# Designing a minibinder against a SleB domain protein

The target was a cell wall hydrolase SleB domain-containing protein from Bacillales: MAVVRRRASDIRLLARMMRGEAEGELDQGILMVGNVGVNRIRANCSDFKGIRTIPQMVYQRTCPTCSHYAFEVVEKPTFYQKPRNKDIRLAERAVDGMRLWPATQALWYMNPKYINHDVCVTPYWPTRNARFVGRYKHHCFYVATYKECPHFGY

The starting binder had 70 residues: MRFFIFFDDEDDAELFLKIIRKVMKVEVEILGSKTLAVDIENREEFQEFEELLMDFQKKHPNFMVENWEQ

In silico complex, binder last:
């Protein structure tokens, strides 16, 4: 059963975001992007308070008055292309509750290659309270603390 | 929560099985020569499990862990 509201157009929207964020990654990496997106909706806390739908999550701005999207892919041509069939299948799996560690409860991810010599560290500016929980290839994954998000995950 | 661990290599699965049974008091089921299931019942067990996964990944990175939320 879906863990977030599921509409066909929302599935395609999520798939487009996942493709754009993880194009060139293996299927697992693409799914993990979907996991983070779904987690943000389900968490509805920390930086994602009030994010309750796939469109709200995908089109979230970097701040309430900011002109830039949190997902840069929204500003790129790839996002406006038809999603691949595999992107749709992976989006459906994410919406249906399939989660891959370390994205299981992750709300943030980053590529540390050019920021910290390819070493995962707690990011300074996304949130002061994010905690590193694991790495998949080129991405470090981070969760919120229980205190910040007491109703999401463990 | 039930986690499924899929290893690329039977030797890694065997090693992980030995380690997790030694260091954690959780139910572990052998689903195949390269596949385990682990039942995590609370936050403390989950944190220990994630630490074990991170440590194991340092030397044995070729596995995937999936969970299906209900």

At the site, the binder's fourth strand paired with the target backbone from Gly97 to Trp101, while its second helix lay across target Trp101 and the strand from Phe132 to Arg135. Binder Met1, Ile40, Arg43 and Phe46 gathered around target Tyr154.

Nothing was tested at the bench; all structures and effects on binding were computed. Each design was compared with the parent sequence, the best found up to that point.

## Isoleucine in place of Val65, glutamine in place of Asn67, aspartate in place of Glu69

This design ranked far worse, and no reliable complex emerged. Binder Val65, Asn67 and Glu69 had made backbone hydrogen bonds to target Trp101, Arg99 and Gly97, respectively. The shorter aspartate may have fallen short of target Arg42 and Arg99, the glutamate's salt-bridge partners, but no single change could be blamed.

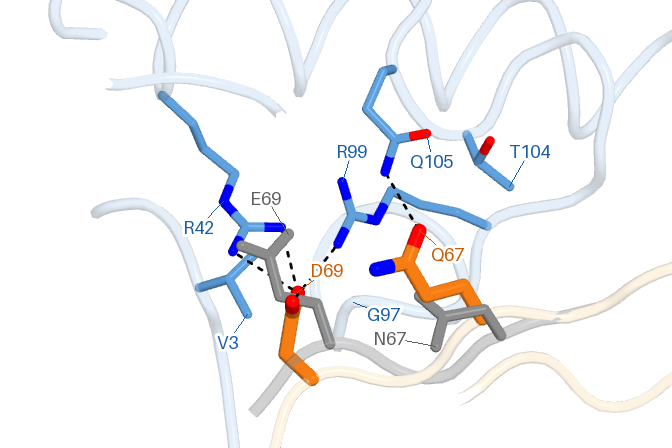
Aspartate in place of Glu69 and glutamine in place of Asn67 near target Arg42 and Arg99, with old side chains gray, new ones orange and target residues blue. These views use one predicted model apiece and draw its polar contacts as dashes; the text goes by what most predictions agree on, which may be fewer bonds.

## Arginine in place of Phe46, serine in place of Met54, glutamate in place of Gln57

Predicted affinity decreased. In the second helix, Arg46 hydrogen-bonded to target Gln105 and Gly153 but gave up the phenylalanine's packing on target Thr104 and Tyr154. The small Ser54 no longer reached the target strand, and Glu57 lost the hydrogen bond to target Arg135. The new polar contacts apparently did not repay these losses.

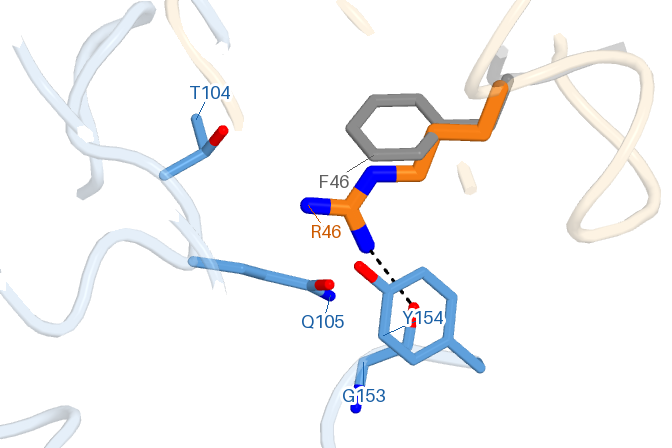
Arginine in place of Phe46, beside target Thr104, Gln105, Gly153 and Tyr154.

## Methionine in place of Ile40, lysine in place of Asn42, lysine in place of Glu50

By the model, this design was much less likely to bind, and its placement was uncertain. Binder Ile40 had held target Tyr154, Asn42 had only grazed it, and Glu50 had rested on target Val133. Added positive charge may have suited this arginine-rich site poorly.

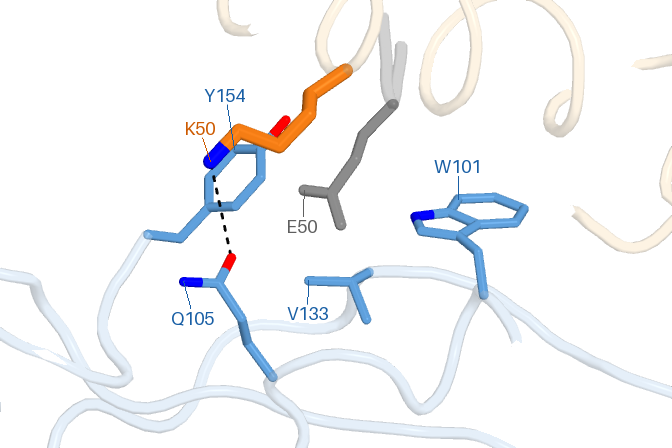
Lysine in place of Glu50, with target Trp101, Gln105, Val133 and Tyr154.

## Aspartate in place of Asn42, serine in place of Arg43, tyrosine in place of Asn67

These changes were predicted to be deleterious. Binder Tyr67 kept the backbone bond to target Arg99 and added packing, but neither Asp42 nor Ser43 made a lasting contact. Arg43 had lain against target Tyr146 and Tyr154, and without it other binder contacts to Tyr154 also disappeared, a plausible source of the decline.

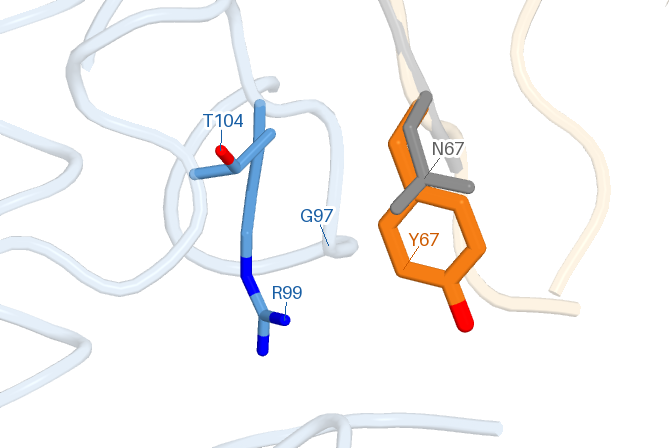
Tyrosine in place of Asn67, near target Gly97, Arg99 and Thr104.

## Aspartate in place of Leu53, asparagine in place of Trp68

The pair was predicted to destabilize the complex greatly. Binder Asp53 hydrogen-bonded to target Trp101 but put a charge where leucine had offered a nonpolar surface. Asn68 lost the tryptophan's packing on target Asp96, Gly97 and Met98. The binder shifted, perhaps because both hydrophobic supports went at once.

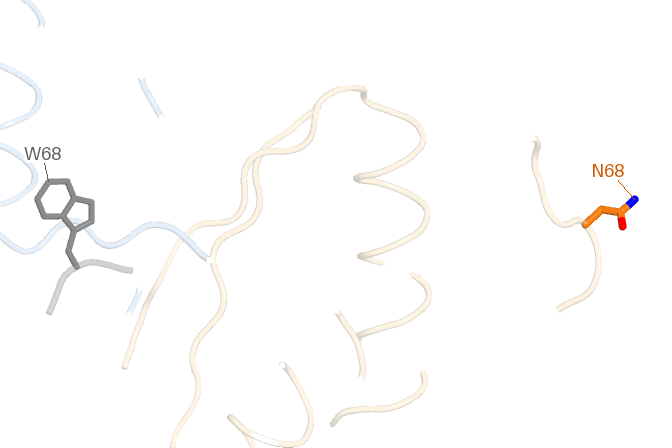
Asparagine in place of Trp68, with the old binder laid onto the new pose and no target residue close enough to draw.

## Methionine in place of Phe3, aspartate in place of Glu66

This design ranked far below the parent sequence and could not be placed with confidence. Binder Phe3, in the first strand, had touched target Thr104, and Glu66 had lain against target Met98. Aspartate favors strands less than glutamate does, which may have disturbed the pairing.

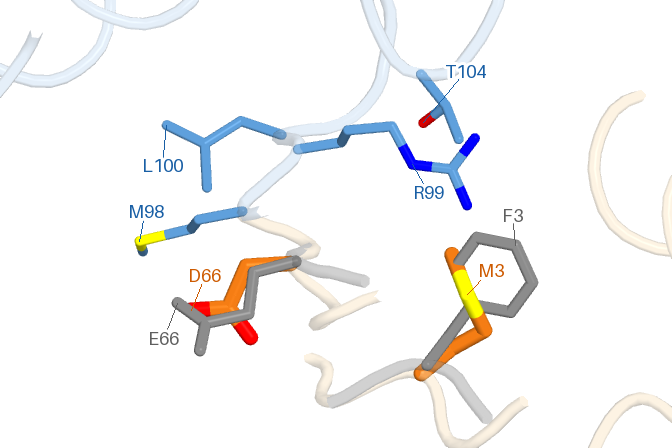
Aspartate in place of Glu66 and methionine in place of Phe3, with target Met98, Arg99, Leu100 and Thr104.

## Methionine in place of Leu53, valine in place of Asn67, lysine in place of Glu69

Predicted affinity fell sharply, leaving no dependable pose. Binder Lys69 would have brought positive charge toward target Arg42 and Arg99, and valine could not replace the side-chain hydrogen bond from Asn67 to target Arg99. The effect of Met53 beside target Trp101 could not be separated from these.

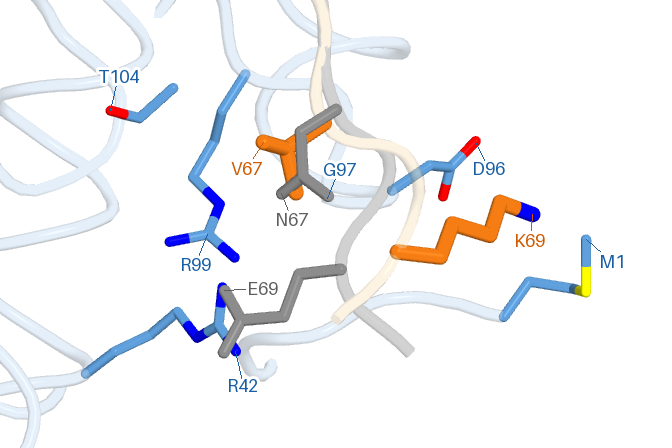
Lysine in place of Glu69 and valine in place of Asn67, near target Arg42, Gly97 and Arg99.

## Lysine in place of Met1, glutamine in place of Leu53, methionine in place of Glu69

The model rated this design far less likely to bind and settled on no clear pose. Polar side chains replaced the binder's nonpolar contacts with target Tyr154 and Trp101, while Met69 removed the salt bridges. Any of these could have contributed.

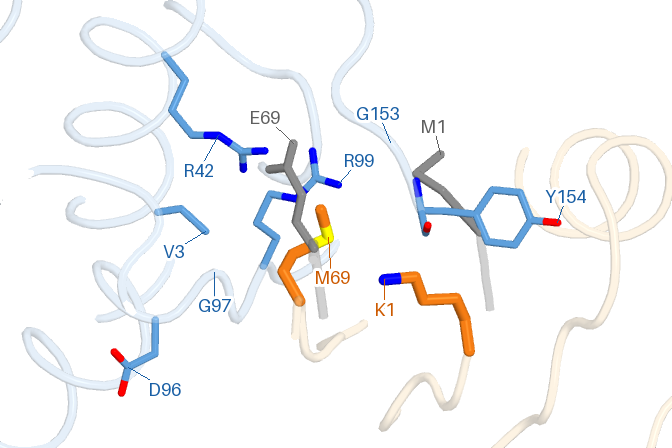
Methionine in place of Glu69 and lysine in place of Met1, with target Arg42, Arg99 and Tyr154.

## Aspartate in place of Glu41, tyrosine in place of Gln57, alanine in place of Asn67

This design ranked worse. Binder Tyr57 still lay on target Trp101 but lost the hydrogen bond to the target Arg135 backbone. Ala67 kept only its backbone bond to target Arg99, and Asp41 lost a marginal contact with target Tyr154. The two amide side chains had probably been useful hydrogen-bond partners.

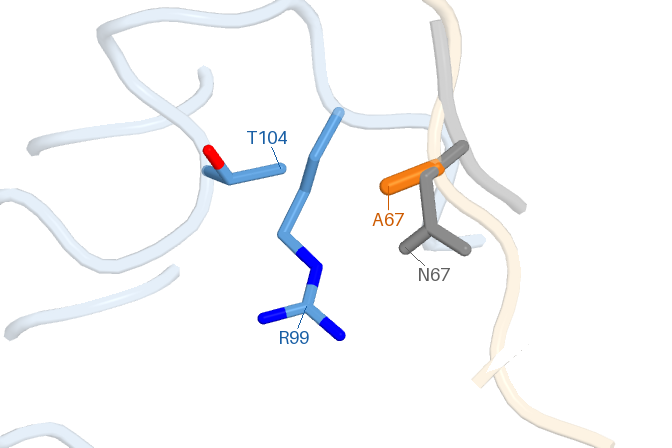
Alanine in place of Asn67, beside target Arg99 and Thr104.

## Leucine in place of Ile40

Predicted affinity decreased with this single change in the third strand. Binder Ile40 had packed against target Tyr154 and hydrogen-bonded to it through the backbone; leucine did neither, and binder Phe3 also left target Thr104. Since the two side chains are isomers, shape probably mattered, and isoleucine's β-branching suits a strand.

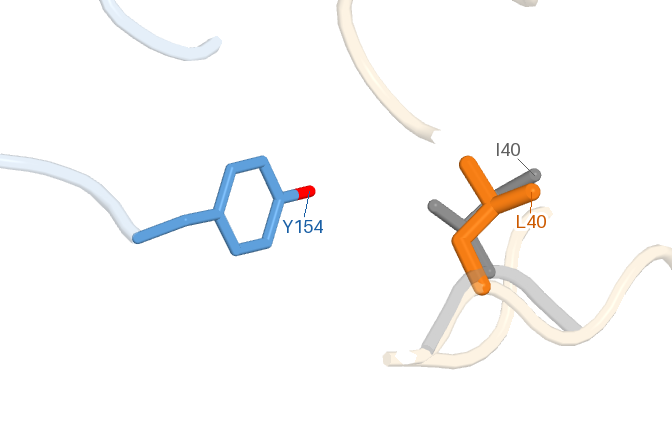
Leucine in place of Ile40, near target Tyr154.

## Aspartate in place of Met1, tyrosine in place of Phe46, alanine in place of Gln57

The combination was predicted to be strongly deleterious, with no trustworthy pose. Binder Asp1 and Tyr46 made the group around target Tyr154 more polar, and Ala57 lacked the amide that had reached target Arg135. Two parts of the interface may have weakened together.

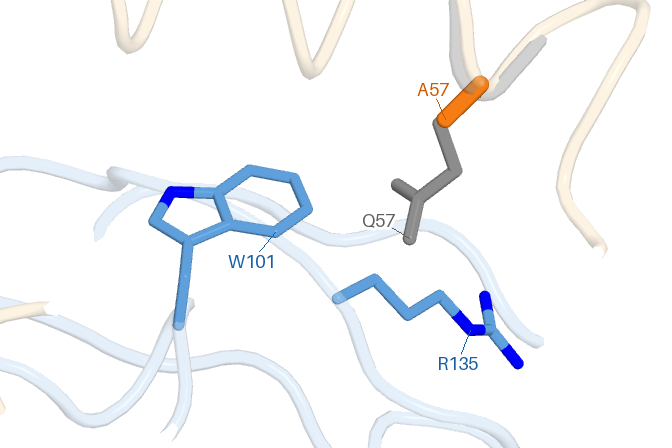
Alanine in place of Gln57, laid onto the earlier design's pose, with target Trp101 and Arg135.

## Histidine in place of Phe3

This design ranked far better and became the parent sequence. Binder Phe3 had packed on target Thr104, whereas histidine hydrogen-bonded to target Tyr154. Histidine keeps a flat ring but adds nitrogens that can donate or accept a hydrogen bond, which likely helped secure the end of the target chain. As the only change, it accounted for the gain.

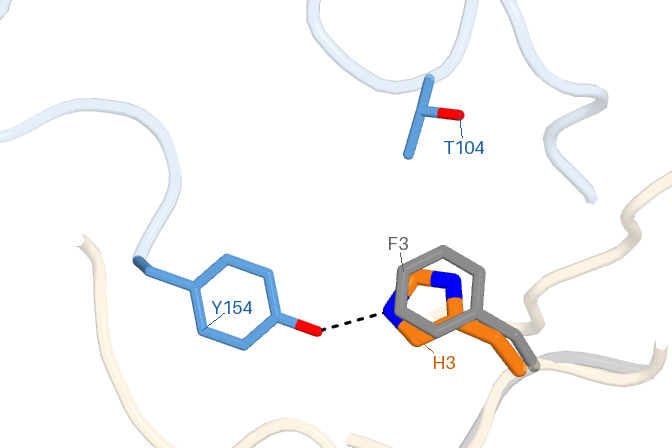
Histidine in place of Phe3, with target Thr104 and Tyr154.

## Glutamate in place of Gln47, phenylalanine in place of Met54, leucine in place of Glu69

Predicted affinity increased, and all three changes were carried forward. Binder Glu47 turned a glancing contact with target Arg131 into a salt bridge. Phe54 lay on target Phe132 and Gly134, a narrower footprint than methionine's. Leu69 gave up the salt bridges but kept the backbone bond to target Gly97 and packed on target Val3, Arg42 and Arg99.

Arginine has a nonpolar stem that can accommodate such packing. Credit could not be divided, but an acid at binder position 69 was evidently dispensable here.

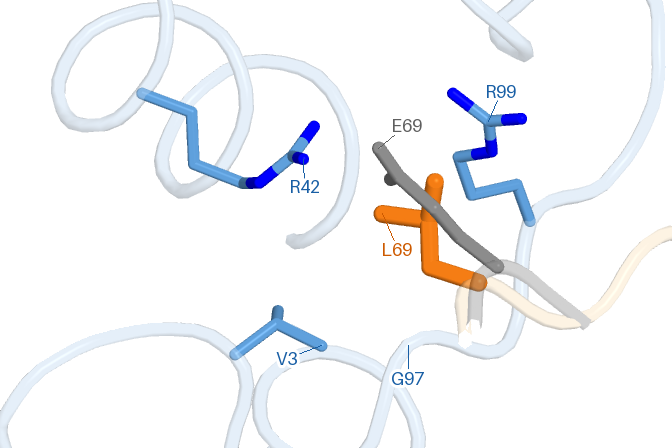
Leucine in place of Glu69, among target Val3, Arg42, Gly97 and Arg99.

## Phenylalanine in place of Trp68

The change was predicted to destabilize the complex. Binder Trp68 had spanned target Asp96 and Met98, while phenylalanine reached only Met98. The smaller ring probably covered this surface less fully.

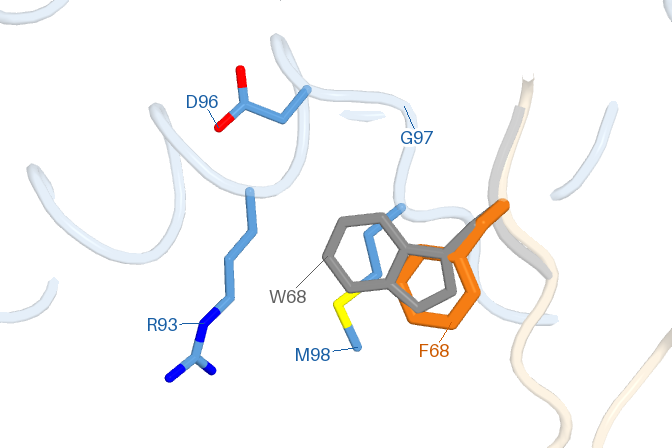
Phenylalanine in place of Trp68, near target Arg93, Asp96, Gly97 and Met98.

## Serine in place of Phe63, threonine in place of Gln70

By the model, binding became much less likely, and no convincing pose remained. Binder Gln70 had made no lasting contact, whereas Phe63, in the fourth strand, had packed on target Trp101. Losing that ring was the likelier cause, though it was not tested alone.

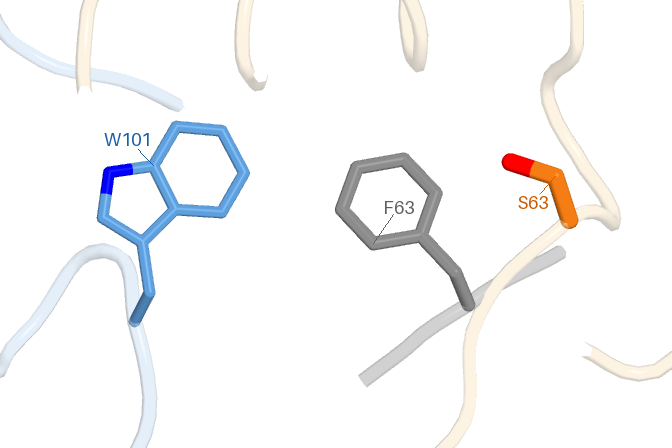
Serine in place of Phe63, laid onto the earlier design's pose, beside target Trp101.

## Glutamate in place of Arg43, leucine in place of Val65

This design ranked far worse. Binder Leu65 preserved valine's contacts with target Trp101. Glu43, however, lay against target His151 and Tyr154, abandoning arginine's packing on target Tyr146 and its bond to the target Phe152 backbone. Binder His3 also moved its hydrogen bond to the backbone of target Tyr154. This rearrangement pointed to the charge reversal, without excluding a cost from leucine.

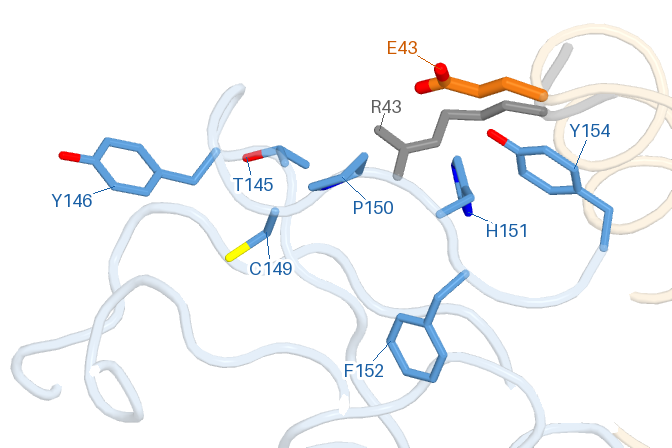
Glutamate in place of Arg43, with target Tyr146, His151, Phe152 and Tyr154.

## Histidine in place of Asn42, alanine in place of Glu66

These changes were predicted to be beneficial and were kept. Binder His42 only brushed target Tyr154, as asparagine had. Ala66 made lighter contact with target Met98 and Leu100 than glutamate had, and binder Trp68 lost touch with target Asp96. Removing a charge beside nonpolar residues may have helped, but the contacts did not explain the gain.

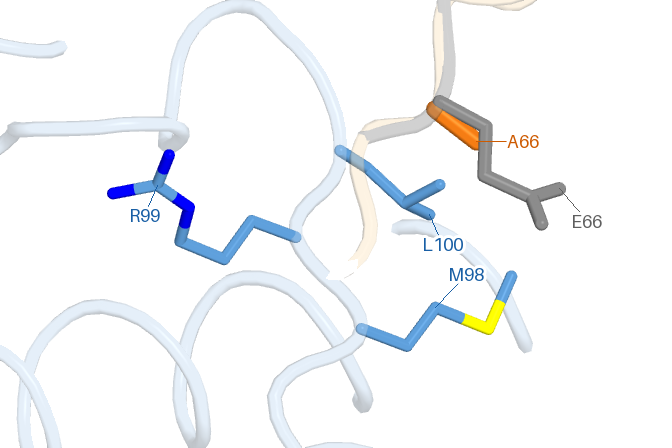
Alanine in place of Glu66, beside target Met98, Arg99 and Leu100.

## The final design and what the target favored

That last design was the best overall, ranking far above the start with a confidently predicted interface: MRHFIFFDDEDDAELFLKIIRKVMKVEVEILGSKTLAVDIEHREEFEEFEELLFDFQKKHPNFMVANWLQ

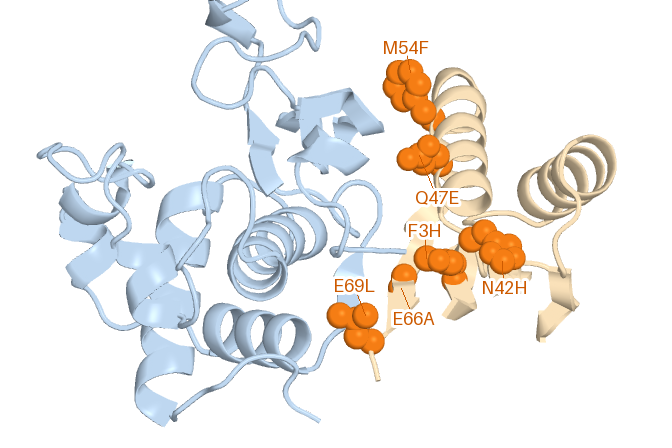
The final complex, with the target pale blue, the binder pale orange and side chains that differ from the start as orange spheres.

The predictions favored a strand paired with the target through binder positions 65, 67 and 69, with hydrophobic Leu53, Phe54, Phe63 and Val65 around target Trp101. At target Tyr154, they favored a hydrogen-bonding histidine at binder position 3 and β-branched isoleucine at 40, while target Met98 was better served by tryptophan at 68. These three preferences rested on single changes.

Less certainly, the predictions favored keeping binder Met1, Arg43 and Phe46 near target Tyr154, and the amides Gln57 and Asn67 for hydrogen bonds. Binder Glu47 facing target Arg131, nonpolar Leu69, small Ala66 and His42 improved designs only in combination. The changes to avoid, by the model, were small or polar replacements for the hydrophobic contacts, loss of binder Arg43, and probably added positive charge near the target's arginines.